# A nanobody against a YbjN domain-containing protein

A tyrosine stands on a strand of our target, a YbjN domain-containing protein from Actinomycetaceae, with an acidic turn and a pair of glycines nearby. We will change a nanobody that faces this site, building each candidate on the best design so far, the working design. Every structure and binding effect here is computed rather than measured.

Target sequence: MRFLALLVEINGNFVKKGKESMGYIESNSADRLKIPTPVTQDRLKDLFNQRSWTWFVDNEGDLGGRWNGYTFYFLLTGTKQEILHILGGWGNPINPDRLPEARAFIADWHRKHLWPKVCSTLNDQGVVNIRVENTVDWESGATDEQLYQQIDCALGTGMQFFEALNEELSL

Starting nanobody: QVQLVESGGGLVQAGGSLRLSCAASGILLEDFAVAWYRQDPGKQRALVARIKASWFIKYDDSVKGRFTISRDNAKNTVHLQMNSLKPEDTAVYYCNAWDPDTSDEYWGQGTQVTVSS

Numbering runs sequentially along each chain and follows no antibody scheme.

## The acidic turn and its neighbours

The binder's Arg50, in CDR2, lies against the target's Glu60 and forms a salt bridge with it, while Asp101, in CDR3, has no steady partner. How does Arg50Tyr/Asp101Leu alter the interaction?

The predicted interaction is diminished, and no reliable binding arrangement emerges. Losing the charge pair is a plausible cause, though either substitution could be responsible.

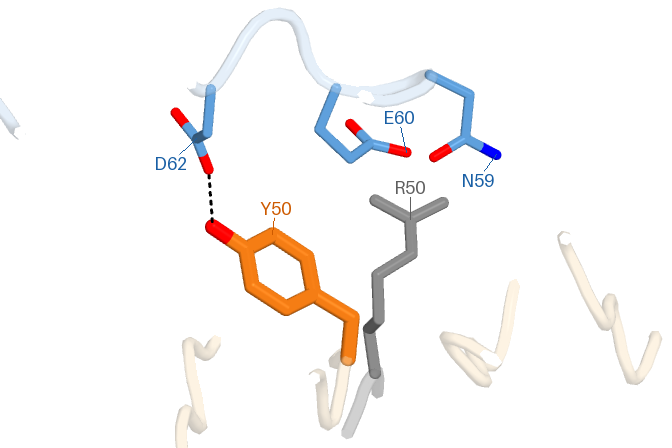
Arg50Tyr beside the target's Asn59, Glu60 and Asp62, with the old side chain gray, the new one orange and target residues blue. Here and below, any dashes link polar atoms that lie close in one sampled model; the text follows the consensus of the predictions, so the two can differ.

In CDR3, Pro100 rests on the target's Phe56. Would you estimate that Pro100Glu strengthens, weakens or preserves binding?

It roughly preserves it, by this prediction. Glutamate keeps the Phe56 contact and adds a salt bridge to the target's Arg66, which may only repay the cost of pulling both charges from water. We keep proline.

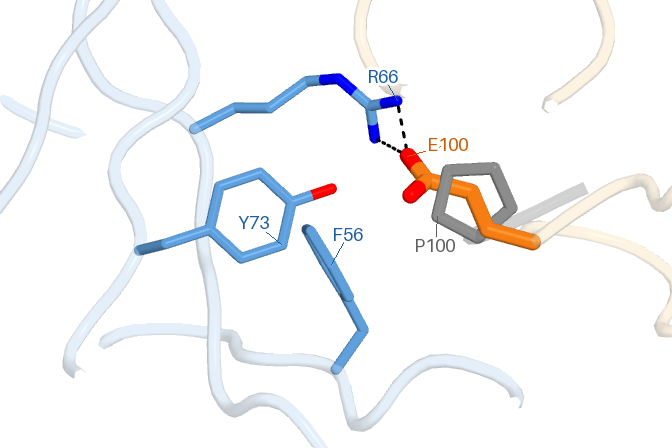
Pro100Glu with the target's Phe56, Arg66 and Tyr73.

The binder's Lys52, in CDR2, pairs with the target's Asp58, Glu60 and Asp62 and touches Tyr73, our opening tyrosine. Trp98, in CDR3, leans on the target's Asp58 and Asn59. What should we expect of Lys52Leu/Trp98Gln?

It is expected to diminish binding greatly. The candidate cannot be placed with confidence, perhaps because it gives up both a charge and an aromatic face at the same turn.

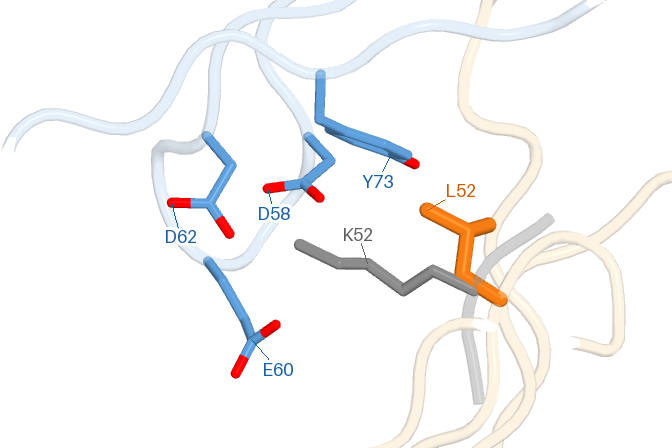
Lys52Leu laid onto the earlier design's pose, with the target's Asp58, Glu60, Asp62 and Tyr73.

Arg50Tyr/Lys52Ile replaces two binder residues that both pair with the target's Glu60. A help, a hindrance, or neither?

A large predicted hindrance, with no dependable pose. Neutral side chains presumably leave the clustered carboxylates short of compensating charge.

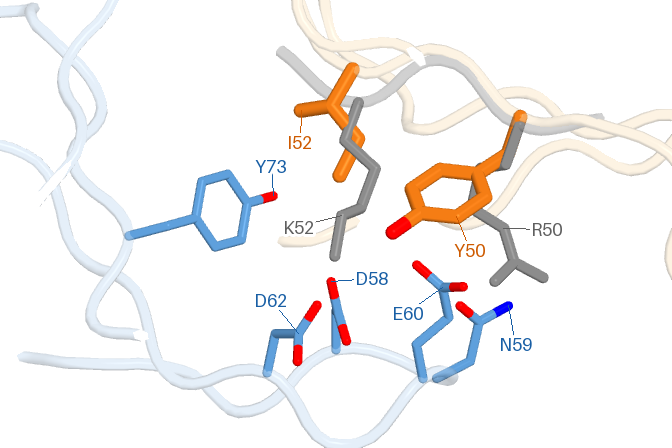
Arg50Tyr/Lys52Ile laid onto the earlier design's pose, near the target's Asp58, Glu60, Asp62 and Tyr73.

Now try Lys52Arg alone, facing that same acidic cluster. Is binding stronger or weaker?

Neither; it is computed to be about equal. Arginine keeps the salt bridges and the Tyr73 contact, and also presses against the target's Asp58 and Asp62. Positive charge seems to matter more here than its exact shape. Lysine stays.

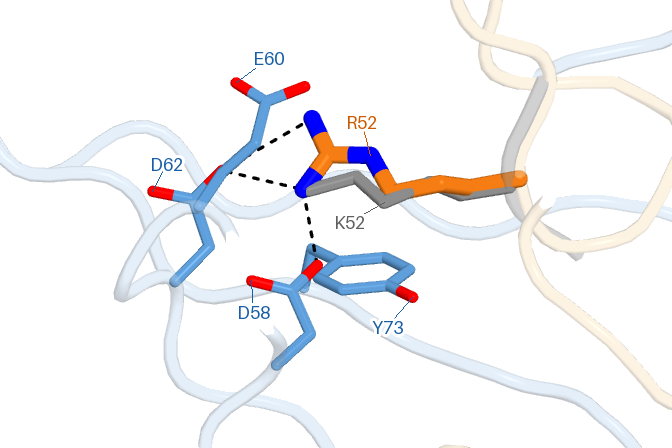
Lys52Arg among the target's Asp58, Glu60, Asp62 and Tyr73.

## The glycine patch and the CDR3 contacts

The binder's Trp55, in CDR2, lies across the target's Tyr73, Leu87, Gly88, Gly89 and Arg131. With Trp55Tyr, is binding increased, decreased or unchanged?

Decreased, in the prediction, and the pose becomes uncertain. Glycines have no side chains, so they probably leave a hollow that tryptophan's double ring fills better than a single ring.

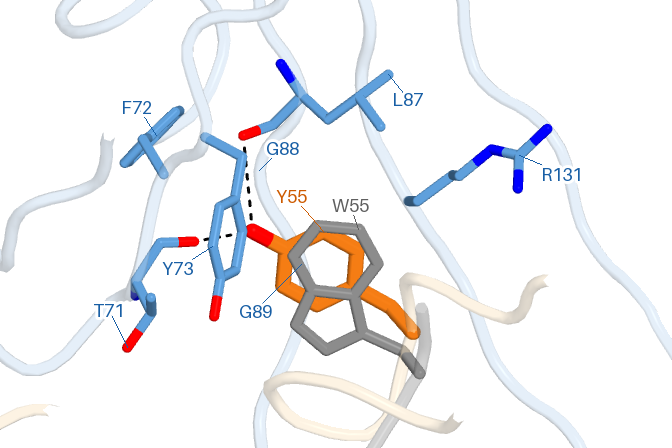
Trp55Tyr with the target's Tyr73, Leu87, Gly88, Gly89 and Arg131.

Return to CDR3, where Trp98 meets the target's Asp58 and Asn59, and Pro100 meets its Phe56. What does Trp98Tyr/Pro100Ile do to the interaction?

The modelled interaction is enhanced, and both substitutions enter the working design. Tyrosine keeps tryptophan's partners, while isoleucine reaches Asp58 as well as Phe56. The loop may fit more snugly, but we cannot credit either substitution alone.

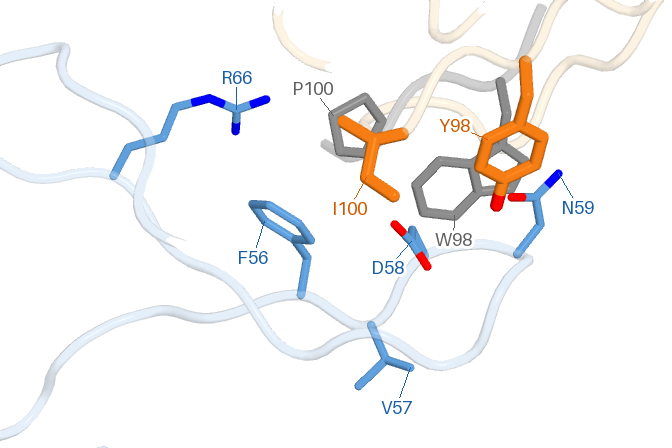
Trp98Tyr/Pro100Ile with the target's Phe56, Asp58, Asn59 and Arg66.

In this working design, Trp55 also touches the target's Asn129, and Lys58, in CDR2, pairs with its Glu60 and Asp62. What is your best estimate for Trp55His/Lys58His?

It sharply weakens predicted binding and leaves no trustworthy pose. Histidine is smaller than tryptophan and mostly uncharged at neutral pH, so both packing and charge pairing may suffer.

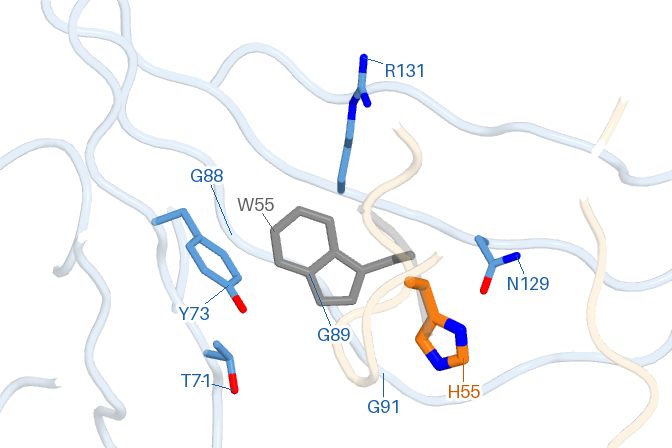
Trp55His laid onto the earlier design's pose, with the target's Tyr73, Gly88, Gly89, Asn129 and Arg131.

Trp55 still covers the glycine patch, but CDR3 has changed since we first tried Trp55Tyr. What effect do you expect from it now?

It is expected to diminish binding, this time greatly. Tyrosine hydrogen-bonds to the backbone of the target's Thr71 and retains Leu87, the glycines and Arg131, but loses Tyr73 and Asn129. The binder's Ile100 also slips off the target's Asp58. The hydrogen bond apparently cannot replace broad packing.

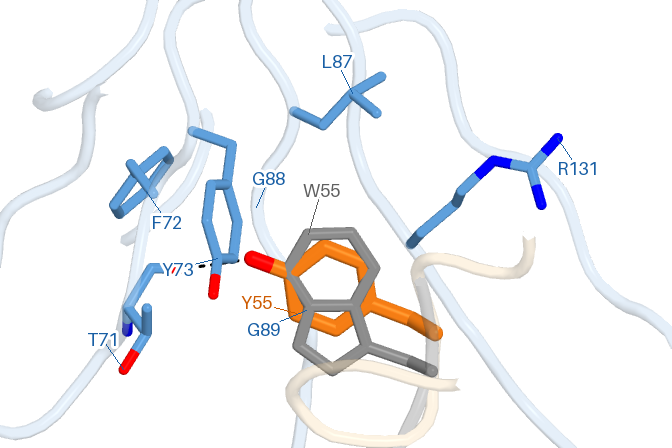
Trp55Tyr with the target's Thr71, Tyr73, Leu87, Gly88, Gly89 and Arg131.

The binder's Tyr98 lies against the target's Asp58 and Asn59. What is your verdict on Tyr98Leu: help or hindrance?

A severe hindrance, as modelled, with no convincing placement. Both tryptophan and tyrosine serve here, which suggests that the turn prefers a flat aromatic face to a branched aliphatic one.

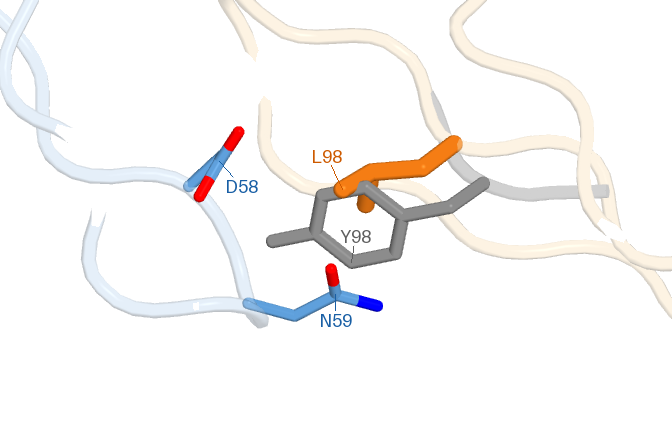
Tyr98Leu beside the target's Asp58 and Asn59.

Trp55Glu/Tyr98Met changes the binder's ring on the glycine patch and its ring on the turn together. Stronger or weaker?

Far weaker, by prediction, and the geometry is unresolved. Losing the aromatic surfaces is a likely reason, consistent with the single substitutions at both positions.

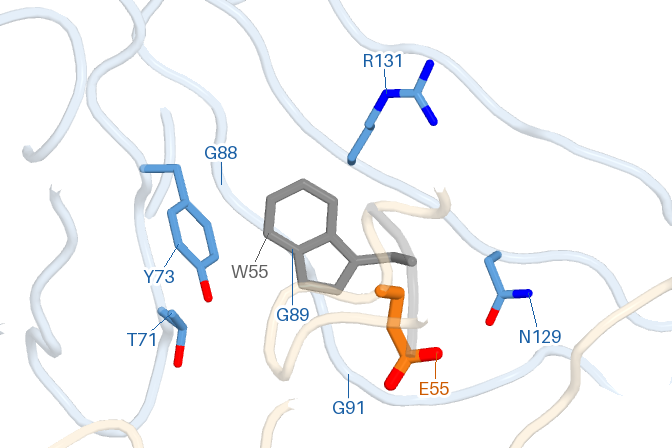
Trp55Glu with the target's Tyr73, Gly88, Gly89, Asn129 and Arg131.

## CDR1 and CDR3 around the target's Arg66

Ala33, in CDR1, makes no lasting target contact, while Ile100 sits on the target's Phe56 and Asp58. How would you classify binding after Ala33Pro/Ile100Arg?

Increased, according to the computation, and this candidate becomes the working design. Arginine keeps both contacts and hydrogen-bonds to the target's Tyr73, although it approaches the like charge of Arg66. Pro33 has no steady partner, but might stiffen its loop.

Contacts shift elsewhere too. The binder's Lys52 now packs against Glu60, its Ser54 makes a backbone hydrogen bond with Asn129, and its Trp55 trades Asn129 for Thr71. Its Ala53 leaves Thr71, and its framework Arg19 loses a salt bridge to Asp124. We cannot assign the gain to one substitution.

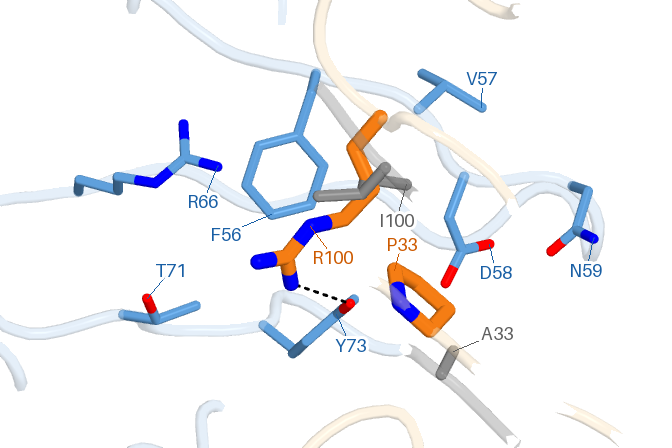
Ala33Pro/Ile100Arg with the target's Phe56, Asp58, Arg66 and Tyr73.

So the binder's Arg100 touches the target's Phe56, Asp58 and Tyr73, close to Arg66. How does Arg100Pro, which restores the starting residue, alter the interaction?

The predicted interaction is enhanced, and proline is carried forward. It holds Phe56 and Asp58 without the hydrogen bond to Tyr73. The binder's Asp31 now engages the target's Arg66 and Thr71, although Lys52 loses its packing against Glu60 and Trp55 a backbone hydrogen bond with Arg131. Removing a nearby positive charge may let Arg66 settle beside an acidic partner.

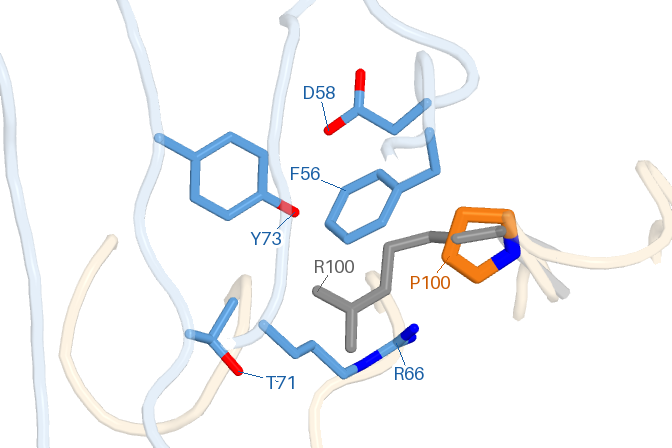
Arg100Pro with the target's Phe56, Asp58, Arg66, Thr71 and Tyr73.

Asp31, in CDR1, forms a salt bridge with the target's Arg66 and both touches and hydrogen-bonds to Thr71. Does Asp31Asn strengthen, weaken or preserve binding?

It weakens it, by this computed estimate. Asparagine only grazes those partners, and the binder's Pro33 loses a contact it had acquired with the target's Asp58. Since the two side chains are similar in size, the missing charge is the likely cause.

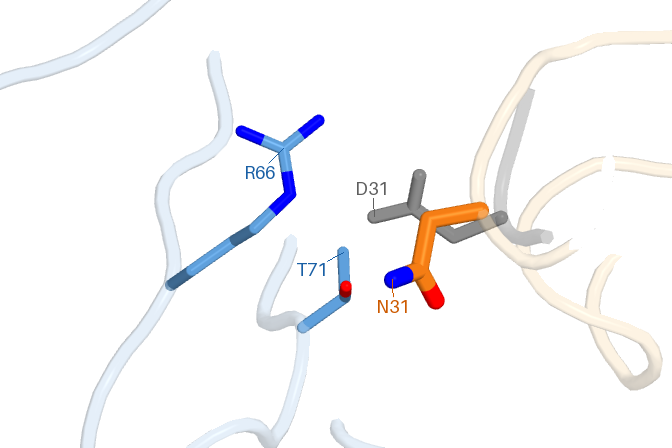
Asp31Asn beside the target's Arg66 and Thr71.

The binder's Asp101 by now also pairs with the target's Arg66. What is the expected effect of Asp101Glu?

It is expected to diminish binding. The salt bridge survives, but the binder's Asp31 stops packing against Thr71, and its Pro100 against Asp58. Accommodating the longer side chain may displace both loops.

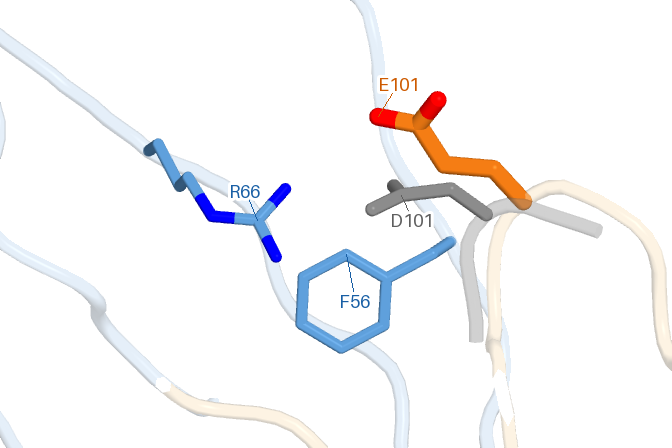
Asp101Glu beside the target's Phe56 and Arg66.

## The strands beneath CDR2

The binder's Trp55 spans the target's Tyr73, Leu87, Gly88, Gly89, Asn129 and Arg131. Is Trp55Gln a help, a hindrance, or neither?

A major predicted hindrance. Glutamine retains only Asn129. The binder's Ala53 gains the target's Thr71 and Tyr73, and its Ser54 hydrogen-bonds to the Leu87 backbone, but its Asp31, Lys52 and Pro100 each lose some packing. A flexible polar side chain seems unable to stand in for the broad ring.

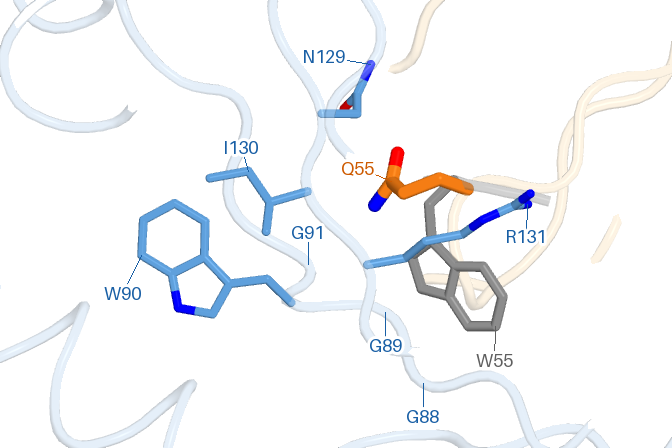
Trp55Gln with the target's Gly88, Gly89, Trp90, Asn129 and Arg131.

## The whole interface

The best design overall is the one reached with Arg100Pro. It differs from the start only by Ala33Pro/Trp98Tyr, yet is predicted to bind far better, with a confidently modelled interface.

Final nanobody: QVQLVESGGGLVQAGGSLRLSCAASGILLEDFPVAWYRQDPGKQRALVARIKASWFIKYDDSVKGRFTISRDNAKNTVHLQMNSLKPEDTAVYYCNAYDPDTSDEYWGQGTQVTVSS

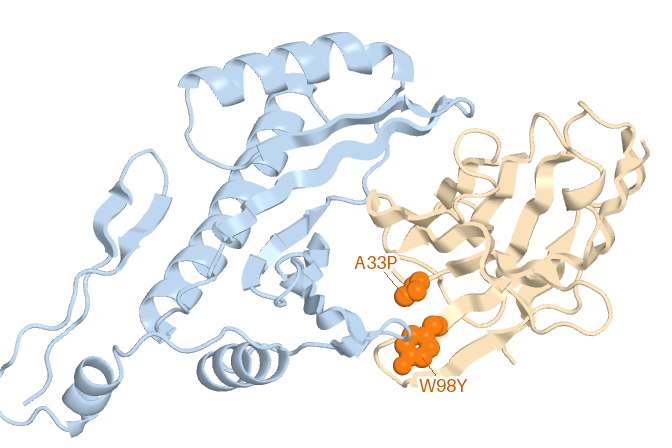
The final complex, with the target pale blue, the binder pale orange and the side chains that differ from the start as orange spheres.

What, then, does this target want? The predictions favor tryptophan at binder position 55 over the glycine patch, and an aromatic ring at 98 against the acidic turn. They favor positive charge facing that turn: lysine or arginine at 52, and probably the binder's Arg50 and Lys58, which were changed only alongside other positions.

Around the target's Arg66, they favor aspartates at binder positions 31 and 101, and proline over arginine at 100. Proline at 33 belongs to the best combination, though its own share is unknown. The binder's Phe56 on the target's Tyr73 and Leu75, and framework contacts around the target's Asn123 to Val127, remain untested.

The predictions argue against shrinking the ring at 55, replacing the ring at 98 with an aliphatic chain, removing positive charge opposite the acidic turn, neutralizing 31 or lengthening 101. They also caution that a new salt bridge or hydrogen bond need not improve a design, especially when packing is lost in exchange.